# Editing a minibinder against SecB

The target is preprotein translocase subunit SecB from Brumimicrobium.

Target sequence: MKSKVDADKINLLFVKTLKSNIEVGSNFIKEEGQEYHLSLGQESGLNLDEKKIAFTLKVLIEFPNTNEDAKAQAEFVLQFLFEIENLDKLVTLDDEGAITVSGELSMTLAGISYSTARGIILNTTEQSTIRGILLPVISPAKLFTKGKIQL

Starting minibinder: DNIYLLLFRIVDGGVIEMSVRKIKDDILRAVVKYDGEGDSKEVIEVFEDALLKAYEVAKREGIKKIEFIFKIKNEKLKKKIEKIGEKVKKKL

Co-folded model of the target and the binder:
């Protein structure tokens, strides 16, 4: 019988910026409401004995242009270390060592990580030419499908 | 017991799951599952990306051997993915 996710047992221990890069072409001009492409990626690591999951979120923001000097992009890689006090009740380990994590837990951690990244990226980009990057609201499930989001 | 990488991807109506851990001395085990029946180009591309990420873990951790275990229902797909796995292992 699978246990439910209990928010009172989830602890976000720290957030680490592994990459924060903003590249702005010399002729790039930021316009109000300018469209950009958003690419999202994620991966996780788990330590069952310590009851920890490290969730790594990769965010690529691209402002395309036919002129290379008028392009801009930003790339962020953020790692979120979670402690889940009942992690052992939320994973399954088979005879061959395959681990399955509760879908509810995965969605919860993805949602927390993405929402936190929204704030971090907004703050980080405030001082740059691409000011105004606010990640859209999405279903956390979109982090687990491959694809771009055009905004 | 440390799991270096957990990946799952929703593709072509199914879920690809991979868990990567060290076993024994110098062997990285990647167990890769797919519960879908499709064998589209997109499915194969997602599998290839996952297997390359397992290679990147082995390289990062200094582990010299990878063992792939494939739990794939579609036997034709399974054989294609096994070939990709052998190519990935040779890069080490």
């Amino acid at each position: 019988m699978k246990s439910k996710v209990d928010a009172d047992k989830i602890n976000l221990l720290f957030v680490k910026t592994l990459k924060s890069n903003i590249e702005v072409g010399s002729n790039f001009i930021k316009e109000e409401g300018q469209e950009y492409h958003l690419s999202l990626g994620q991966e996780s690591g788990l330590n069952l004995d310590e009851k920890k999951i490290a969730f790594t979120l990769k965010v690529l923001i691209e402002f395309p242009n036919t002129n290379e000097d008028a392009k801009a992009q930003a790339e962020f890689v953020l790692q979120f270390l979670f402690e889940i006090e009942n992690l052992d009740k939320l994973v399954t380990l088979d005879d061959e060592g395959a681990i399955t994590v509760s879908g509810e837990l995965s969605m919860t951690l993805a949602g927390i990580s993405y929402s936190t990244a929204r704030g971090i990226i907004l703050n980080t980009t405030e001082q740059s030419t691409i000011r105004g990057i606010l990640l859209p609201v999405i279903s956390p499930a979109k982090l687990f499908t491959k694809g771009k989001i055009q905004l | 017991d440390n799991i270096y990488l957990l990946l799952f991807r929703i593709v072509d109506g199914g879920v690809i799951e991979m868990s990567v851990r060290k076993i024994k001395d110098d062997i990285l085990r990647a167990v890769v599952k797919y519960d879908g029946e499709g064998d589209s180009k997109e499915v194969i591309e997602v599998f290839e990306d996952a297997l390359l990420k397992a290679y990147e873990v082995a390289k990062r951790e200094g582990i010299k051997k990878i063992e792939f275990i494939f739990k794939i229902k579609n036997e034709k797909l399974k054989k294609k993915i096994e070939k990709i796995g052998e190519k990935v292992k040779k890069k080490l």

Every structure and outcome here is a computational prediction, judged at the binding interface rather than measured.

## D1Y and I3E

What do D1Y and I3E do at the binder's N-terminus? The variant ranks level with the start, which remains the incumbent. Y1 adds contact with the target's hydrophobic L48, L93 and I99, while E3 touches L46 and I99 as isoleucine did. A charge beside greasy residues may offset the added contact.

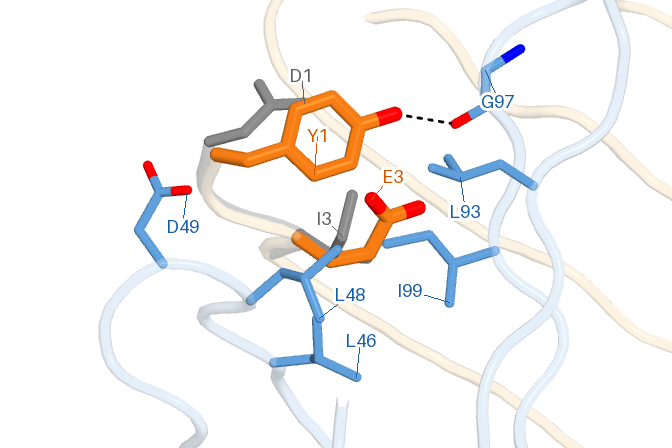
D1Y and I3E near target L46, L48, L93 and I99, with old side chains gray, new ones orange and target residues blue. Here and below, any dashes link polar atoms that lie close in one sampled model; only those that persist from model to model count as bonds in the text.

## R29K and I69N

How do the strand edits R29K and I69N fare? They rank worse. R29 had hydrogen-bonded to the backbone of target E96, and I69 rested against that residue. The variant cannot be placed reliably on the target, so its contacts offer no explanation.

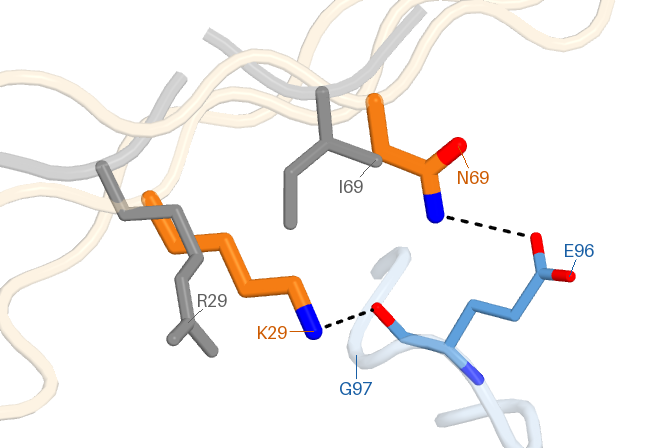
R29K and I69N beside target E96 and G97.

## I3W and K33R

What happens with I3W and K33R? Predicted affinity rises sharply, making this the incumbent. Where I3 touched target L46 and I99, W3 spreads across G45, L46, N47, K52 and A54, and binder Y4 takes over the backbone pairing with L46. A broad ring plausibly suits the room left by small glycine and alanine residues. R33 also hydrogen-bonds to target T100, which lysine only grazed, so either edit could contribute.

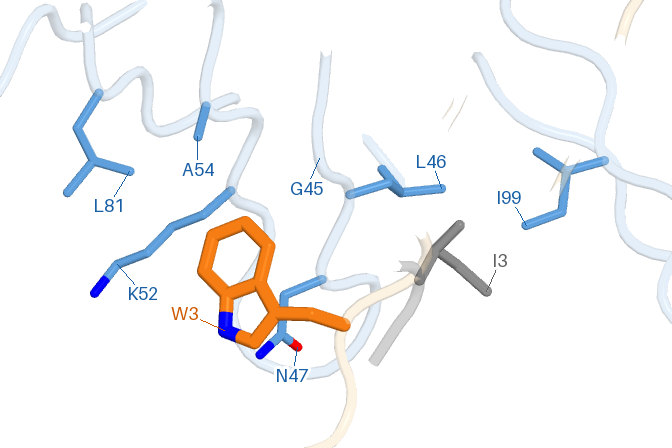
I3W among target G45, L46, N47, K52 and A54.

## Y4F and K71Y

Do Y4F and K71Y help? The pair is inferior by the score. F4 keeps the backbone pairing and touches more hydrophobic surface, but Y71 gives up lysine's salt bridges to target D94 and E96. Losing a positive charge beside these acids is the likelier cost.

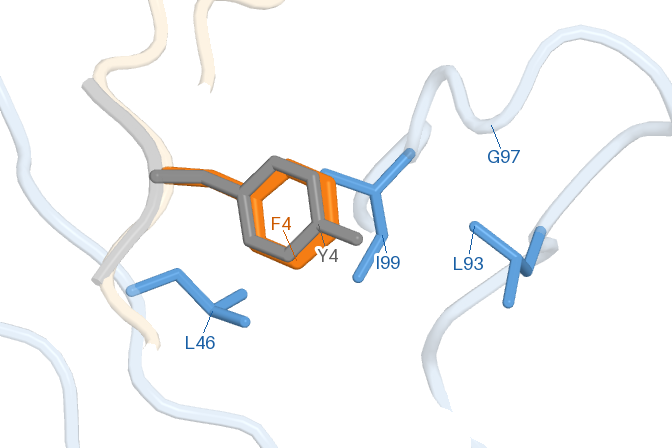
Y4F near target L46, L93 and I99.

## W3I and F8M

Where do W3I and F8M lead? To a large predicted loss. Isoleucine returns to target L46 and I99, abandoning tryptophan's wider footprint, while M8 keeps target F144 but loses S106 and M107. R33 is still present, so it cannot sustain the earlier gain in this combination.

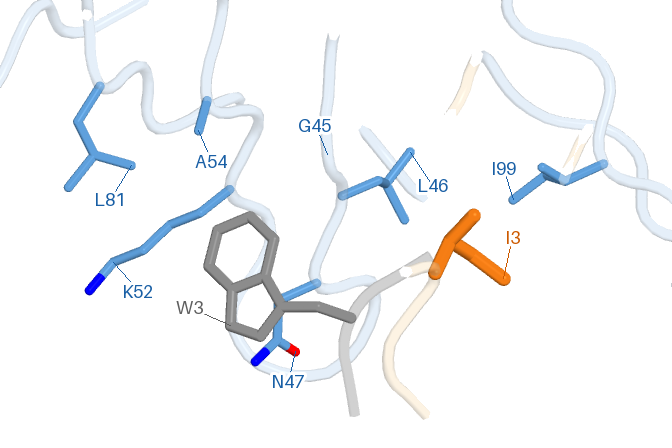
W3I near target G45, L46, A54 and I99.

## Y4H and L6Q

Can the binder's first strand take the polar edits Y4H and L6Q? Its ranking hardly moves, and the incumbent stays. Both positions keep their backbone hydrogen bonds, to target L46 and S44 respectively. Q6 trades leucine's nonpolar contacts for hydrogen bonding, including to the backbone of target I99. Strand pairing may matter more here than the side chains.

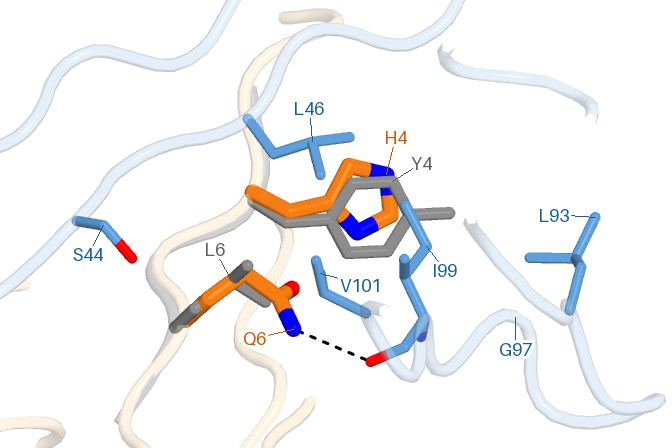
Y4H and L6Q near target S44, L46 and I99.

## L5Y and G38N

What comes of L5Y and G38N? The variant is predicted to bind more tightly and becomes the incumbent. Y5 only brushes target E43 and S44, as leucine did, and loop position 38 has no consistent target contact either way. Binder R9 now meets target K146, and binder D49 loses its salt bridge to that lysine, but the contacts do not clearly explain the gain.

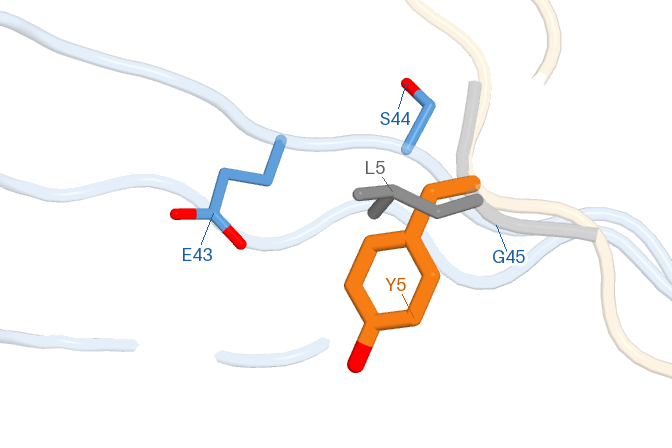
L5Y beside target E43, S44 and G45.

## E17A and K71Y

How does E17A combine with K71Y? Predicted affinity falls. Alanine removes the second strand's hydrogen bond to target T100. Tyrosine still leans on target E96 but forms no salt bridges. Both variants carrying K71Y have now dropped, which casts suspicion on it without isolating it.

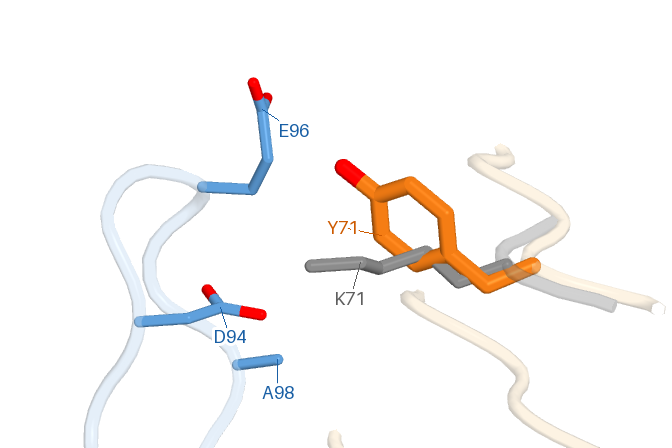
K71Y near target D94, E96 and A98.

## F8M and K71N

What about F8M with K71N? The result is roughly a tie, so neither is kept. M8 preserves the contact with target F144, suggesting that W3I drove the earlier large loss. N71 replaces the salt bridges with a hydrogen bond to target E96, so a well-placed polar group may suffice there.

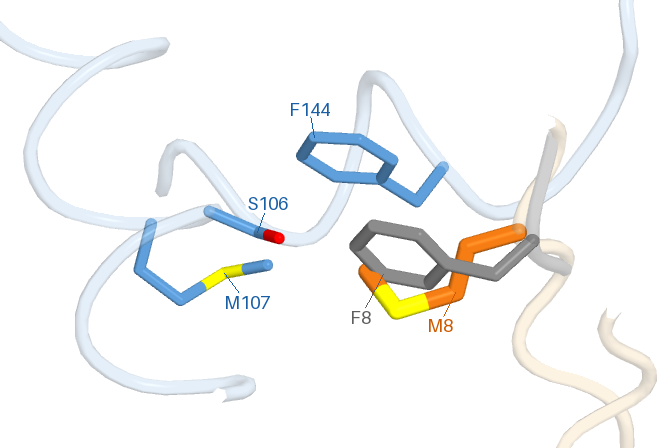
F8M near target S106, M107 and F144.

## I10E and R60Y

How does the binder respond to I10E and R60Y? It ranks far worse. E10 retains the backbone pairing with target F144 but loses isoleucine's packing against A141 and F144, a nonpolar patch ill suited to a charge. On the binder's helix, Y60 forfeits the salt bridge to target E43. Either loss could matter.

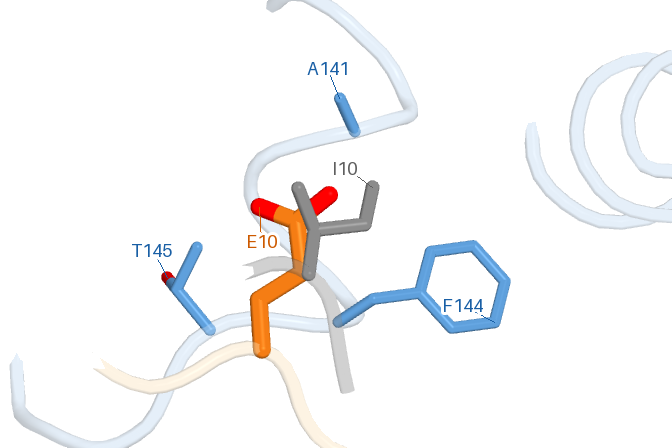
I10E near target A141, F144 and T145.

## R9N and R60L

What follows from R9N and R60L? Binding is predicted to weaken. The shorter N9 no longer lies against target K146, and L60 cannot form the salt bridge to target E43. That bridge is missing from this variant and the previous one, hinting that it is useful.

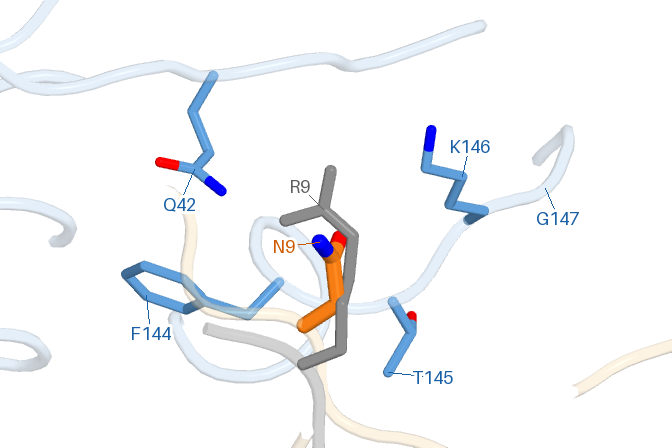
R9N near target F144 and K146.

## W3N and R9W

Does it matter if tryptophan changes places, through W3N and R9W? The variant is far inferior by the score. N3 offers a hydrogen bond to target N47 in place of the ring's broad coverage. W9 loses target K146 and only skims F144. The result again suggests that position 3 needs a large surface.

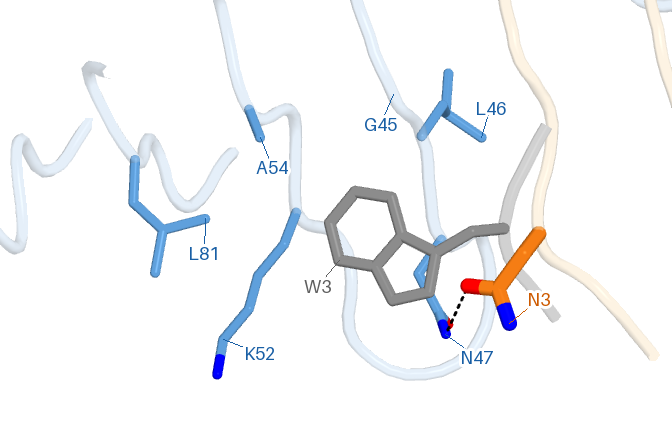
W3N near target G45, N47, K52 and A54.

## R9E and I69R

What is the effect of R9E with I69R? It is a predicted loss. Glutamate might seem a natural partner for target K146, yet E9 merely touches it, and binder D49 forms the salt bridge instead. R69 loses a marginal contact with target E96, and binder N2 loses its hydrogen bond to target D49. No single cause stands out.

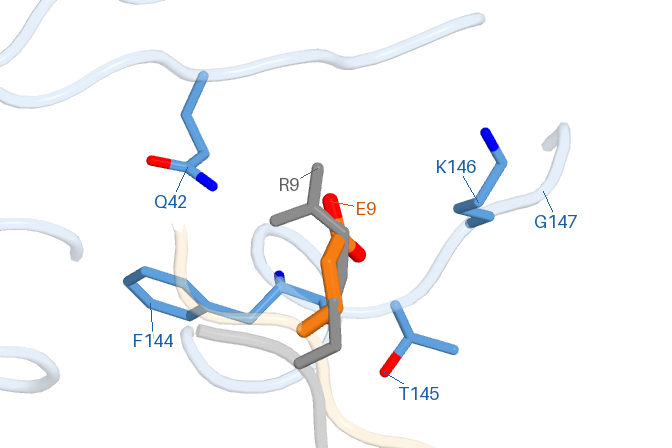
R9E near target Q42, F144 and K146.

## R9E and K71M

And if R9E is paired with K71M? Predicted affinity falls steeply. E9 now makes only glancing contact around target K146. M71 rests against target E96 and A98 without lysine's salt bridges or asparagine's hydrogen bond. The drop exceeds that of the previous R9E variant, consistent with position 71 needing a polar link to the acidic patch.

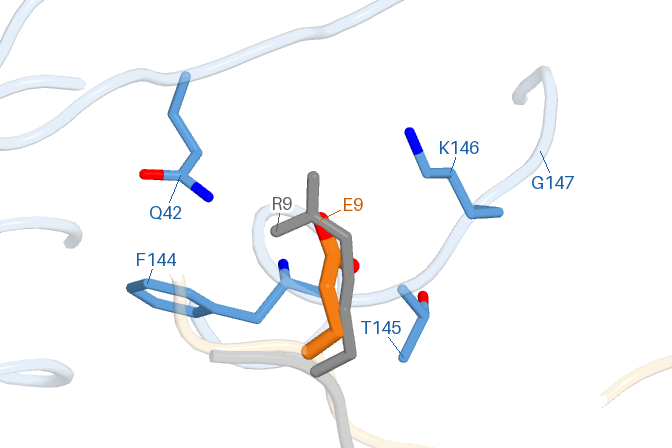
R9E beside target T145, K146 and G147.

## D1S and F8L

Do D1S and F8L shift the ranking? Not appreciably, and the incumbent holds. S1 hydrogen-bonds to target N47, where aspartate had no lasting contact. L8 sits against target F144 just as phenylalanine did, so an aromatic ring seems optional.

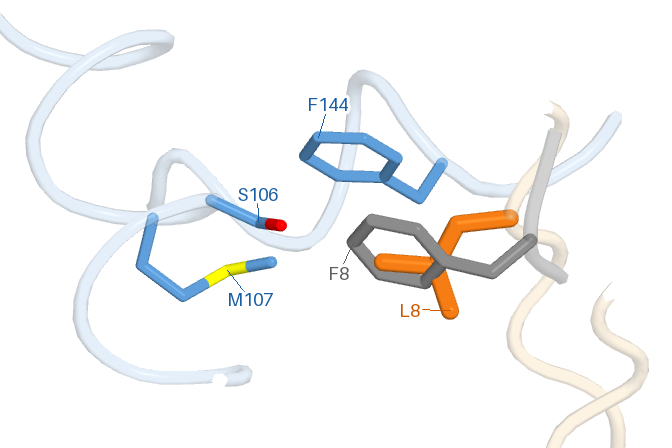
F8L near target S106, M107 and F144.

## F8M and E17Q

How do F8M and E17Q compare with the incumbent? They come out about even and are not carried forward. M8 keeps target F144 and adds S106. Q17 loses the hydrogen bond to target T100 but stays against it, suggesting that this bond is dispensable.

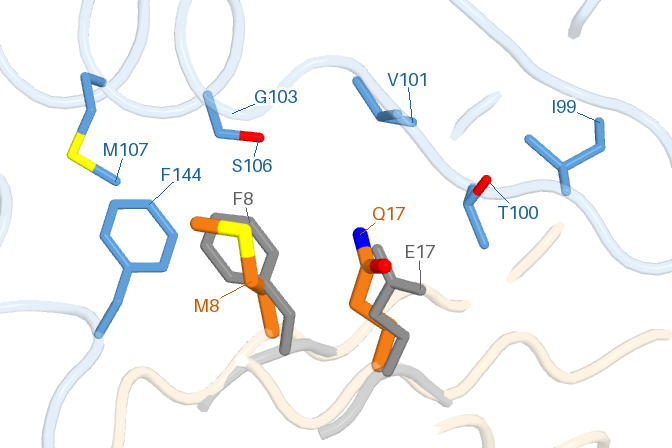
F8M and E17Q near target T100, S106 and F144.

## The resulting design

The best design carries I3W, K33R, L5Y and G38N. It ranks far better than the start, with a confidently predicted interface.

Final sequence: DNWYYLLFRIVDGGVIEMSVRKIKDDILRAVVRYDGENDSKEVIEVFEDALLKAYEVAKREGIKKIEFIFKIKNEKLKKKIEKIGEKVKKKL

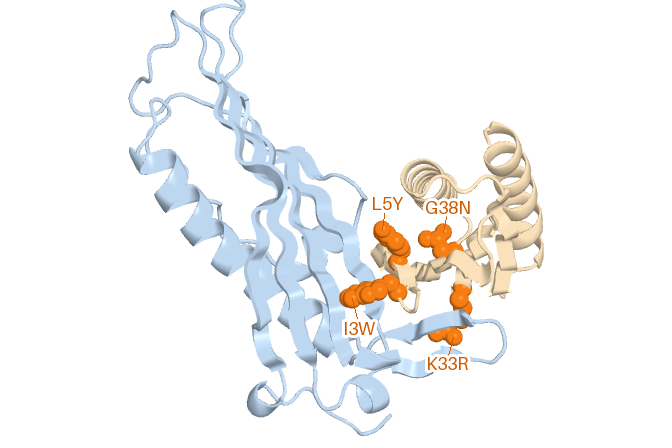
The final complex, with the target pale blue, the binder pale orange and the changed side chains as orange spheres.

## What this target wants

The predictions favor a binder strand whose positions 4, 6 and 10 pair with the backbone of target L46, S44 and F144. The strongest side-chain evidence is for tryptophan at binder position 3, covering the surface around target G45 and A54. Position 8 accepts several hydrophobic residues against target F144, while position 10 appears to prefer a nonpolar one.

Around this strand, the predictions favor keeping binder R9 along target K146, R33 at target T100, R60 opposite target E43, and lysine or asparagine at position 71 facing target E96. Because edits came in pairs, these preferences are inferences. The changes to avoid, by these predictions, are shrinking W3, charging I10, replacing R9 or R60, and putting tyrosine or methionine at position 71.